# Editing a nanobody against futalosine hydrolase

The target is futalosine hydrolase from a Chitinophagaceae bacterium.

Target sequence: MYILLAAATPLEIAPFSHLLESSGPSWQGQEVEILITGVGSLIASWSLAKAIHHRRPDFMIQAGIAGSMNPNILPPQVVIVQNERMGDLGAEDKEGFSDVFDLALTDGAAFPFTGGSLPNPLVREGADYLGLPTAQGVTVNEITTRKERIISLKNKYLVSVESMEGAAFHYAALSEHIPFLQVRAISNTVGERNKQHWKIKEAIQALNDSLITLLPQLQNI

Starting nanobody, numbered sequentially along the chain: QVQLQESGGGLVQAGGSLRLSCAASGNLGSSNLMGWYRQAPGKEREFVASIDRDLMTLYADSVKGRFTISRDNAKNTVYLQMNSLKPEDTAVYYCAVIRFRTYDSPRSKTYWGQGTQVTVSS

Here is the predicted structure of the unmutated complex.
Amino acid sequence: MYILLAAATPLEIAPFSHLLESSGPSWQGQEVEILITGVGSLIASWSLAKAIHHRRPDFMIQAGIAGSMNPNILPPQVVIVQNERMGDLGAEDKEGFSDVFDLALTDGAAFPFTGGSLPNPLVREGADYLGLPTAQGVTVNEITTRKERIISLKNKYLVSVESMEGAAFHYAALSEHIPFLQVRAISNTVGERNKQHWKIKEAIQALNDSLITLLPQLQNI
Amino acid sequence: QVQLQESGGGLVQAGGSLRLSCAASGNLGSSNLMGWYRQAPGKEREFVASIDRDLMTLYADSVKGRFTISRDNAKNTVYLQMNSLKPEDTAVYYCAVIRFRTYDSPRSKTYWGQGTQVTVSS
Repeated sequence: MYILLAAATPLEIAPFSHLLESSGPSWQGQEVEILITGVGSLIASWSLAKAIHHRRPDFMIQAGIAGSMNPNILPPQVVIVQNERMGDLGAEDKEGFSDVFDLALTDGAAFPFTGGSLPNPLVREGADYLGLPTAQGVTVNEITTRKERIISLKNKYLVSVESMEGAAFHYAALSEHIPFLQVRAISNTVGERNKQHWKIKEAIQALNDSLITLLPQLQNI
Repeated sequence: QVQLQESGGGLVQAGGSLRLSCAASGNLGSSNLMGWYRQAPGKEREFVASIDRDLMTLYADSVKGRFTISRDNAKNTVYLQMNSLKPEDTAVYYCAVIRFRTYDSPRSKTYWGQGTQVTVSS
């Protein structure tokens, strides 16, 4: 199986990268190729498209850290993201935020969208998957800090996990009909401005430990 | 192609210190890790420490608190300060650069130095 493992930065997958270097020519009978997409949906979308068309993977994994808007999902917990929303693609006026689907600028029913979202068909909402809890994701271009914006995202989209690349990954994999998983380790509570309180190192370790457990299980899908 | 030149190995008594350096030349790509691995006689090569371009570090548990990795991006040089050395740190230390696949780089590849011997006597 040829697996494309995408991460926004080398730091997020460094422990797994070093494990691959130590384990010889293949990982447990699987070929794993790491792609560093860069940070943010714009760059990640381009990187993913080029990589997929260069050599189509059998399976795609996105690995990274993320923020949580759910008080029951705390650092350094690892989750599989079932669904993605584009959280800040739209317009804001005095009545609030309207996304591109509300504005009829993009059709939320047109493939690969389902009701303006990007669900993973492998992952059932509300249940654990491959031994990990699942969560609903939102993708932003600006990390959310304002309490009003946190409340708005939660109420509008019913989401709990925030990243900068998740929707780009879901969009690419769905559009190309490639089975995929987005795996996120929680580094922070969304809204926490003091990065000294972020658990980045702990989240990265938990993320990479989960990848070691997760990857052998993909043979059973 | 990336070429790596290690220096700074040697013989030291337990409790002592050494500083390794590794200068990289060639195209390291936009996304890379520089770091150190080591191989003791009869053992497999093992990870020691790495550092990315933003100077974020990762250490093996066996060296945390004793070793410090640092990087000079202008010189493409990585350093390993090894303090409180123990006889079990005796190994050949290899500099490595992992050049990741990115949108402008078609393949990932890892480049290795020739290795430098570190010997810690009791």

All structures and binding effects here are computed, and only experiments could confirm them.

## Ser108Asp

What does a negative charge do at the binder's Ser108, a CDR3 residue that just brushes the target's Glu33? Computed binding goes down. The aspartate lies close to Glu33, and the two like charges probably repel. The starting design remains the reference, the best so far and the base for the next edit.

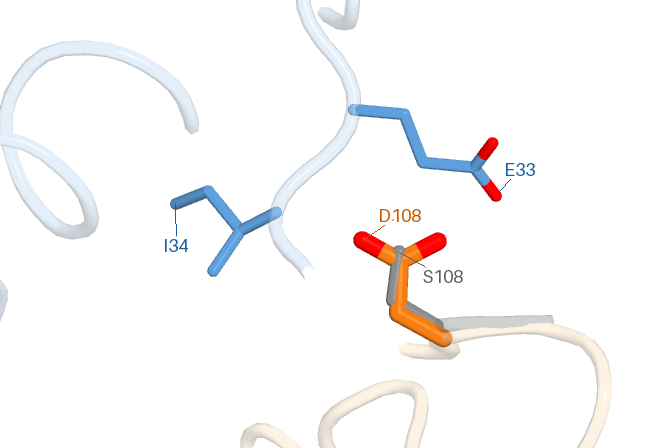
Ser108Asp near the target's Glu33 and Ile34, with the old side chain gray, the new one orange and target residues blue. In every panel, a dashed line is a polar contact in that particular model; a bond that most other predictions lack is treated as absent in the text.

## Leu33Phe + Tyr103Lys

The binder's Leu33, in CDR1, rests on the target's Pro10 and Ala14. Its Tyr103, in CDR3, lies against Trp46 and Ser47 and makes a backbone hydrogen bond to Lys50. How do phenylalanine and lysine compare?

The pair is predicted to bind far worse. The old contacts survive and Phe33 adds the target's His18, so lost contacts are no explanation. Crowding by the ring, or a positive charge near Lys50, could be responsible.

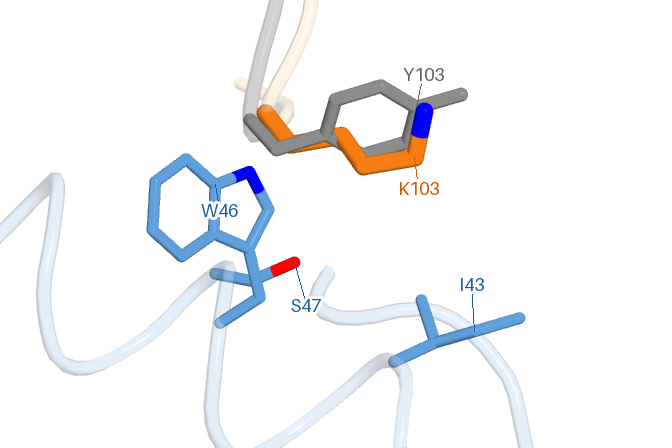
Tyr103Lys beside the target's Ile43, Trp46 and Ser47.

## Leu33Asp + Thr57Ile

What if Leu33 meets Pro10 and Ala14 as an aspartate, while CDR2's Thr57, which grazes the target's Lys201, becomes isoleucine? This is predicted to be very damaging, and the binder cannot be placed reliably. A carboxylate on a nonpolar patch is a plausible cause, though Ile57 may contribute.

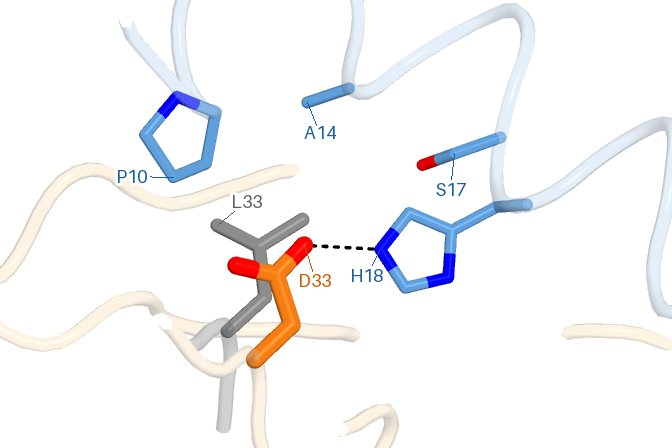
Leu33Asp with the target's Pro10, Ala14, Ser17 and His18.

## Leu33Ile + Ser50Asn

The binder's Ser50, in CDR2, nestles against the target's His18 and hydrogen-bonds to it. Can it become asparagine while Leu33, over Pro10 and Ala14, becomes its isomer isoleucine?

Computed binding goes down sharply. Ile33 keeps its partners and adds Leu11, but Asn50 only skims Ala14 and His18, with no hydrogen bond. The binder's Leu58 shifts from Ala14 toward Leu11 and Ile204, and Tyr103 loses its bond to Lys50. The pair seems to unsettle the fit well beyond the edited sites.

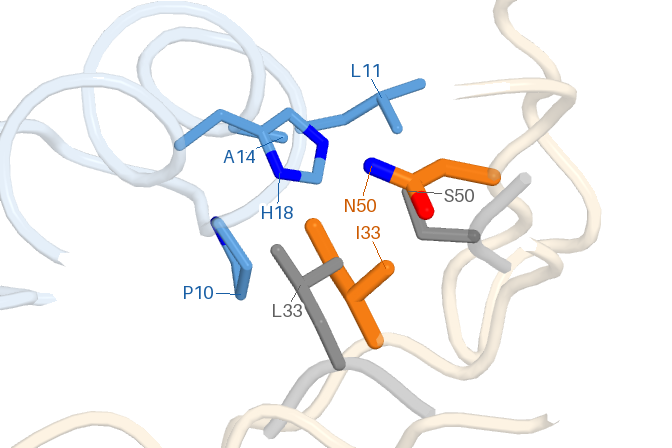
Leu33Ile + Ser50Asn with the target's Pro10, Leu11, Ala14 and His18.

## Arg107Ile

Does the charge matter at CDR3's Arg107, which lightly touches the target's Glu33? Isoleucine is predicted to be tolerated, with essentially no change. It finds no lasting partner, and the binder's Tyr37 loses its packing against His18. The arginine apparently contributes little, but with nothing gained, the reference stands.

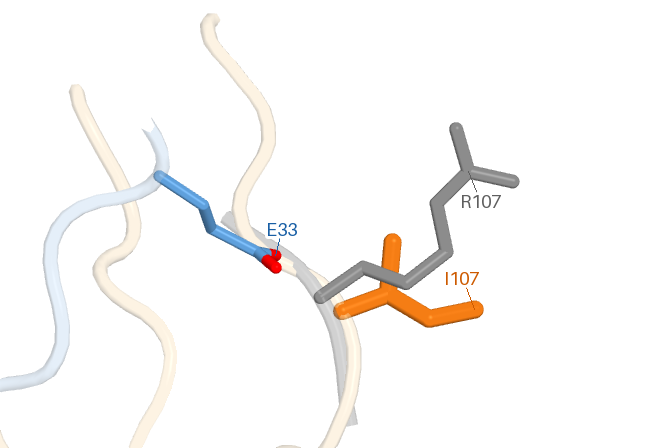
Arg107Ile near the target's Glu33.

## Phe100Tyr

Phe100, in CDR3, sits among the target's Pro10, Ile13, Ser17, Ile34 and Ile36. What does adding a hydroxyl do? It is predicted to be harmless, leaving binding about level. Tyrosine keeps these contacts and hydrogen-bonds to Ser17, a gain perhaps offset by stripping water from the hydroxyl. The reference keeps phenylalanine.

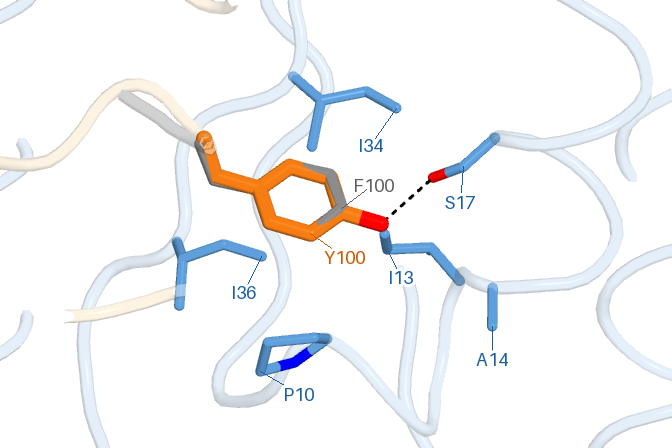
Phe100Tyr among the target's Pro10, Ile13, Ala14, Ser17, Ile34 and Ile36.

## Phe100Leu + Thr110Arg

Can leucine fill Phe100's largely nonpolar site while arginine replaces CDR3's Thr110, which touches and hydrogen-bonds to the target's Glu21? The combination is computed to be strongly unfavorable, and no dependable binding arrangement emerges. Leucine may underfill the site, or arginine may be too long despite its complementary charge.

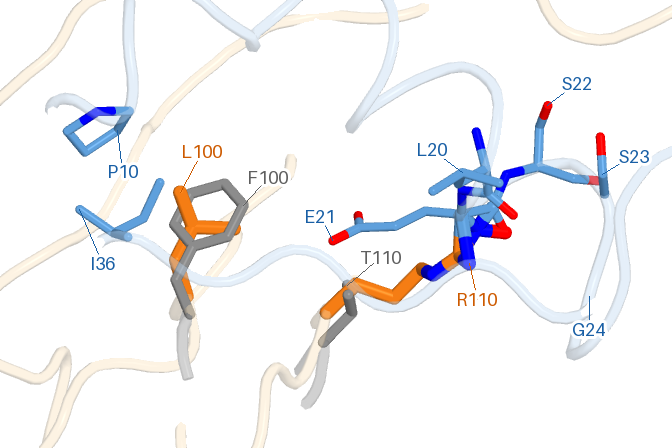
Phe100Leu + Thr110Arg with the target's Pro10, Leu20, Glu21, Ser22, Ser23, Gly24 and Ile36.

## Leu58Lys

The binder's Leu58, in CDR2, covers the target's Ala14 and Pro15. How does lysine fare there? It is predicted to be very harmful, leaving the binder's position uncertain. Neither target side chain can compensate a charge, so this spot likely prefers a nonpolar residue.

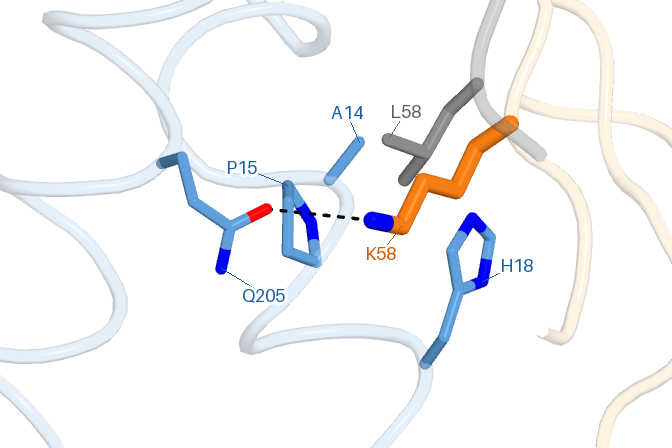
Leu58Lys near the target's Ala14, Pro15, His18 and Gln205.

## Leu58Val + Tyr103Ala

What happens when two side chains shrink, Leu58 over the target's Ala14 and Pro15, and Tyr103 against Trp46 and Ser47? Computed binding goes up, and the pair enters the reference.

Val58 only brushes Ala14. Ala103 gives up Trp46 but keeps Ser47 and the backbone bond to Lys50, while the binder's Tyr37 loses its packing against His18. Thinner contacts do not explain a gain. Smaller residues may let the loops settle more easily, but neither edit can be credited alone.

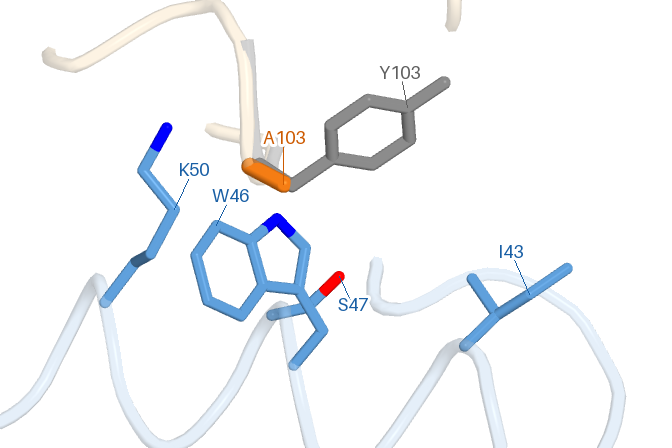
Tyr103Ala beside the target's Ile43, Trp46, Ser47 and Lys50.

## Ser108Gly + Thr110Ile

Ser108 sits at the fringe of the target's Glu33, and Thr110 hydrogen-bonds to Glu21. What comes of removing both hydroxyls? This design is predicted to bind worse than the new reference.

Gly108 makes no regular contact, and Ile110 touches Glu21 without bonding to it. Packing also lapses between the binder's Tyr37 and Glu21, and between its Ser50 and His18. The lost hydrogen bond is a likely cost, though glycine could also loosen the loop.

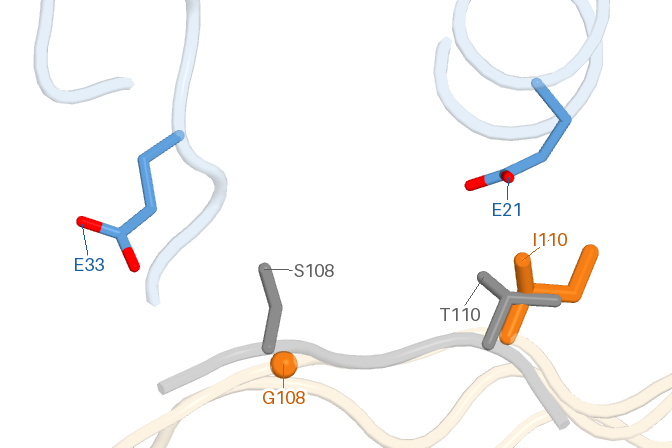
Ser108Gly + Thr110Ile with the target's Glu21 and Glu33.

## Ala103Gln

The binder's Ala103 touches the target's Ser47 and bonds to Lys50 through its backbone. What does a longer, polar side chain do? Glutamine is computed to be unfavorable. It retains those contacts and reaches Trp46, as tyrosine and lysine did. Touching Trp46 seems not to repay the cost of accommodating a longer side chain, and alanine stays.

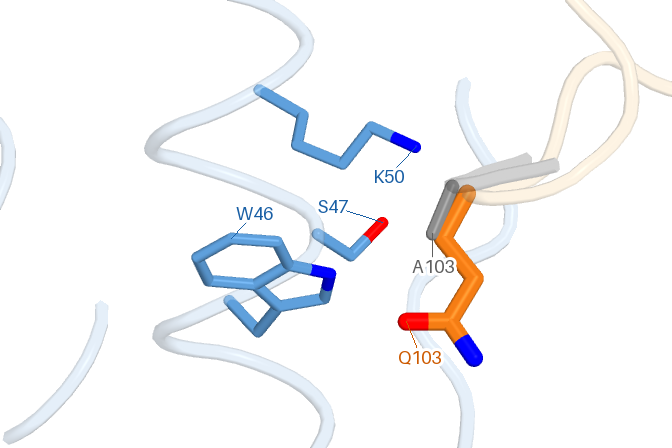
Ala103Gln beside the target's Trp46, Ser47 and Lys50.

## Met56Asp

Met56, in CDR2, leans on the target's Leu11. How does aspartate compare? It is predicted to be advantageous and joins the reference. Asp56 still touches Leu11 and gains no new partner, so the contacts leave the improvement unexplained. Possibly the position is exposed enough for the charge to remain in water.

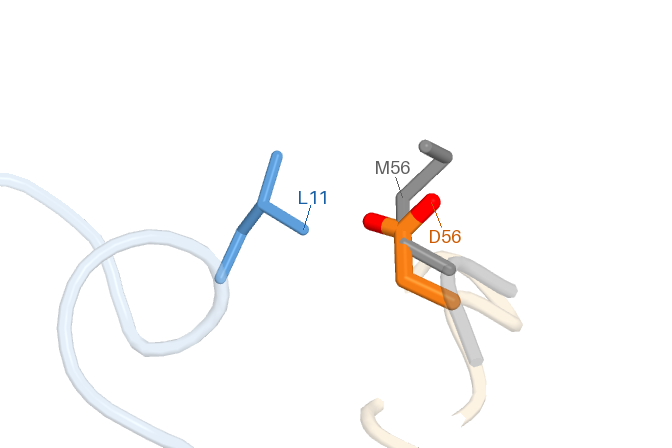
Met56Asp next to the target's Leu11.

## Asn32Asp + Arg101Ile

CDR1's Asn32 has no consistent contact with the target. CDR3's Arg101 lies against the target's Glu33, Leu35 and Ala51, forms a salt bridge with Glu33, and hydrogen-bonds to Tyr2 and the Ala51 backbone. Its own backbone pairs with that of Ile36. What follows from aspartate at 32 and isoleucine at 101?

The pair is predicted to be helpful, and both edits are carried forward. Asp32 is no more engaged than asparagine. Ile101 gives up the salt bridge and the Tyr2 and Ala51 contacts, but still lies against Glu33 and Leu35, and its backbone now bonds to Ile34 as well as Ile36. Nearby, the binder's Phe100 leaves Pro10.

Beta-branched residues favor an extended backbone, so isoleucine may help CDR3 pair with this target strand. Asp32 could also play a part.

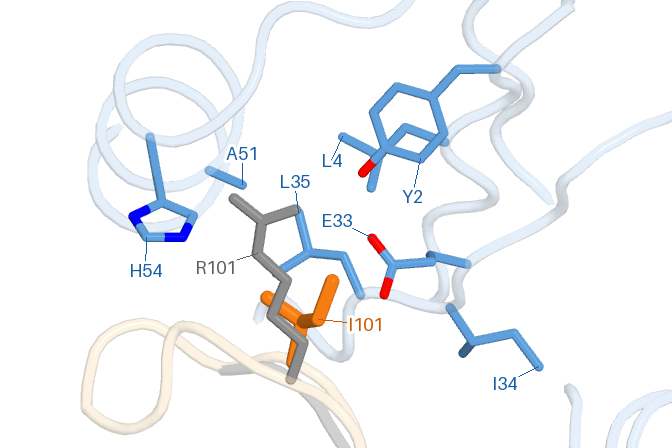
Arg101Ile with the target's Tyr2, Leu4, Glu33, Ile34, Leu35, Ala51 and His54.

## Ser50Tyr

Is there room for an aromatic ring where the binder's Ser50 hydrogen-bonds to the target's His18? Computed binding goes down steeply. Tyr50 presses against Ala14 and His18 without the bond. The binder's Leu33 and Phe100 regain Pro10, but Tyr37 leaves Glu21 and Val58 loses a contact with Pro15. The ring probably shifts the binder out of its preferred seat.

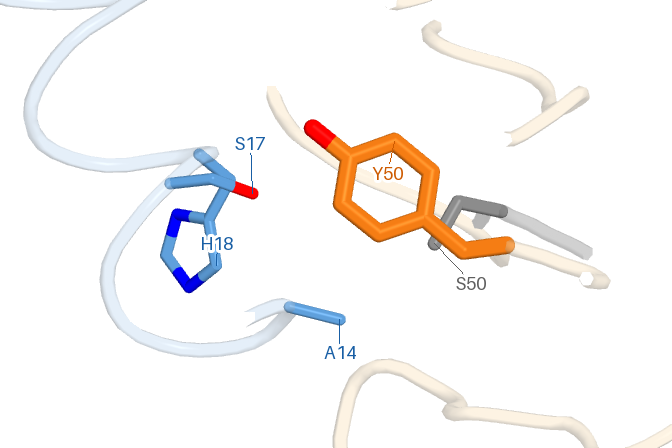
Ser50Tyr with the target's Ala14, Ser17 and His18.

## Leu33Tyr + Phe100Leu

In the reference, Leu33 touches the target's Ala14, and Phe100 meets Ser17, Ile34 and Ile36. What if the first gains a ring and the second loses one? The swap is predicted to be severely damaging, with no trustworthy placement of the binder. Tyrosine might crowd the target's helix, or leucine might leave a gap; the trial cannot separate the two.

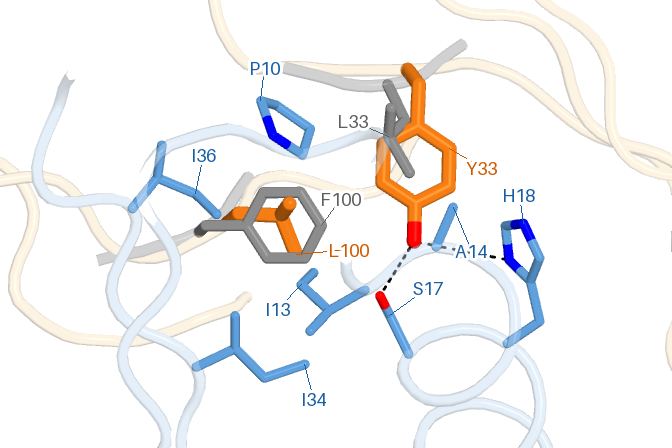
Leu33Tyr + Phe100Leu with the target's Pro10, Ile13, Ala14, Ser17, His18, Ile34 and Ile36.

## Ile101Leu + Arg107Phe

Ile101 lies along the target's strand from Glu33 to Ile36, and Arg107 now grazes His54. How do leucine and phenylalanine serve in their places? The design is predicted to bind much worse, and its docking becomes uncertain. Since position 107 accepted isoleucine earlier, the loss of beta-branching at 101 is a suspect, although a bulky ring at 107 could be disruptive too.

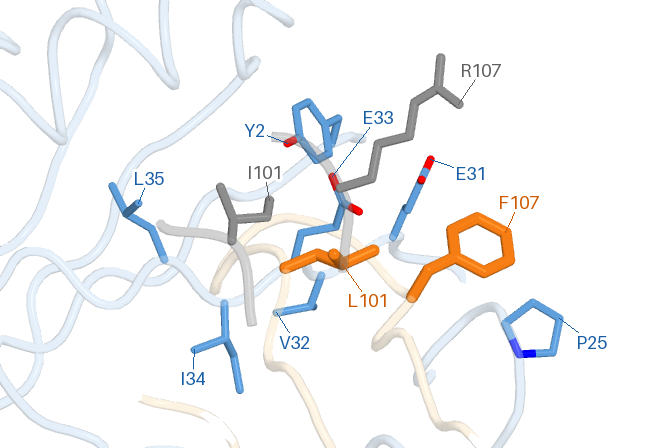
Ile101Leu + Arg107Phe, laid onto the earlier design's pose, with the target's Tyr2, Pro25, Glu31, Val32, Glu33, Ile34 and Leu35.

## Ser50Asp

Can aspartate take over the hydrogen bond from the binder's Ser50 to the target's His18? The edit is computed to be highly unfavorable. Asp50 does bond to His18, but the binder's framework residue Tyr37 loses its own bond to that histidine. New contacts from the binder's Leu33 to Pro10 and Ile98 to Glu21 do not make up the loss. Taken with asparagine and tyrosine, this suggests that residues larger than serine disturb the arrangement around His18.

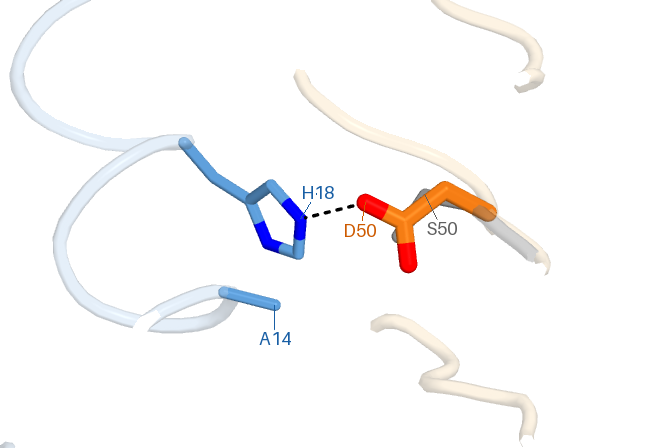
Ser50Asp with the target's Ala14 and His18.

## What the predictions favor

The best design carries Asn32Asp + Met56Asp + Leu58Val + Arg101Ile + Tyr103Ala. It is predicted to bind far better than the start, with a confidently modelled interface.

Final sequence: QVQLQESGGGLVQAGGSLRLSCAASGNLGSSDLMGWYRQAPGKEREFVASIDRDLDTVYADSVKGRFTISRDNAKNTVYLQMNSLKPEDTAVYYCAVIRFITADSPRSKTYWGQGTQVTVSS

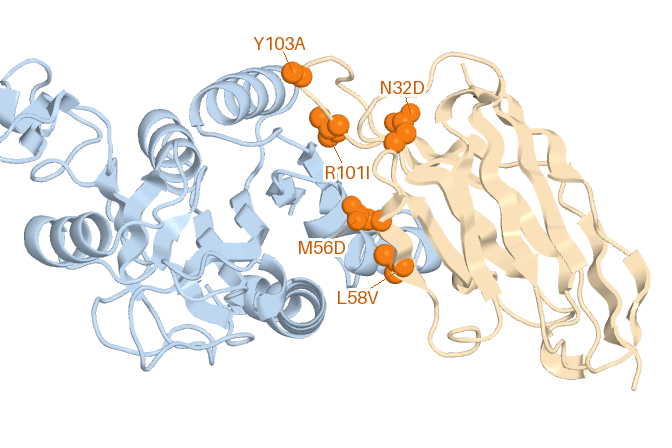
The final complex, with the target pale blue, the binder pale orange and side chains that differ from the start as orange spheres.

Along the target's helix, the predictions favor keeping the hydrogen bonds from the binder's Tyr37 and Ser50 to His18, with Phe47 alongside, and from Thr110 to Glu21, which Trp112 also touches. Position 50 appears to need a small hydroxyl side chain. Modest nonpolar residues, Leu33 and Val58, suit the target's Ala14 and Pro15, while aspartate is preferred to methionine at binder position 56, beside Leu11.

At the target's strand, they favor an aromatic ring at binder position 100, phenylalanine or tyrosine, and isoleucine at 101, pairing its backbone with Ile34 and Ile36. The salt bridge from 101 appears dispensable, and a neutral Ser108 hydrogen-bonds to Glu33 in the final model. At binder position 103, alanine is enough to keep the backbone bond to Lys50.

The clearest things to avoid in the binder are tyrosine or aspartate at 50, lysine at 58, glutamine at 103 and a negative charge at 108. Replacing Leu33 or Thr110, or putting leucine at 100 or 101, also looks risky, though these edits were only tried in pairs.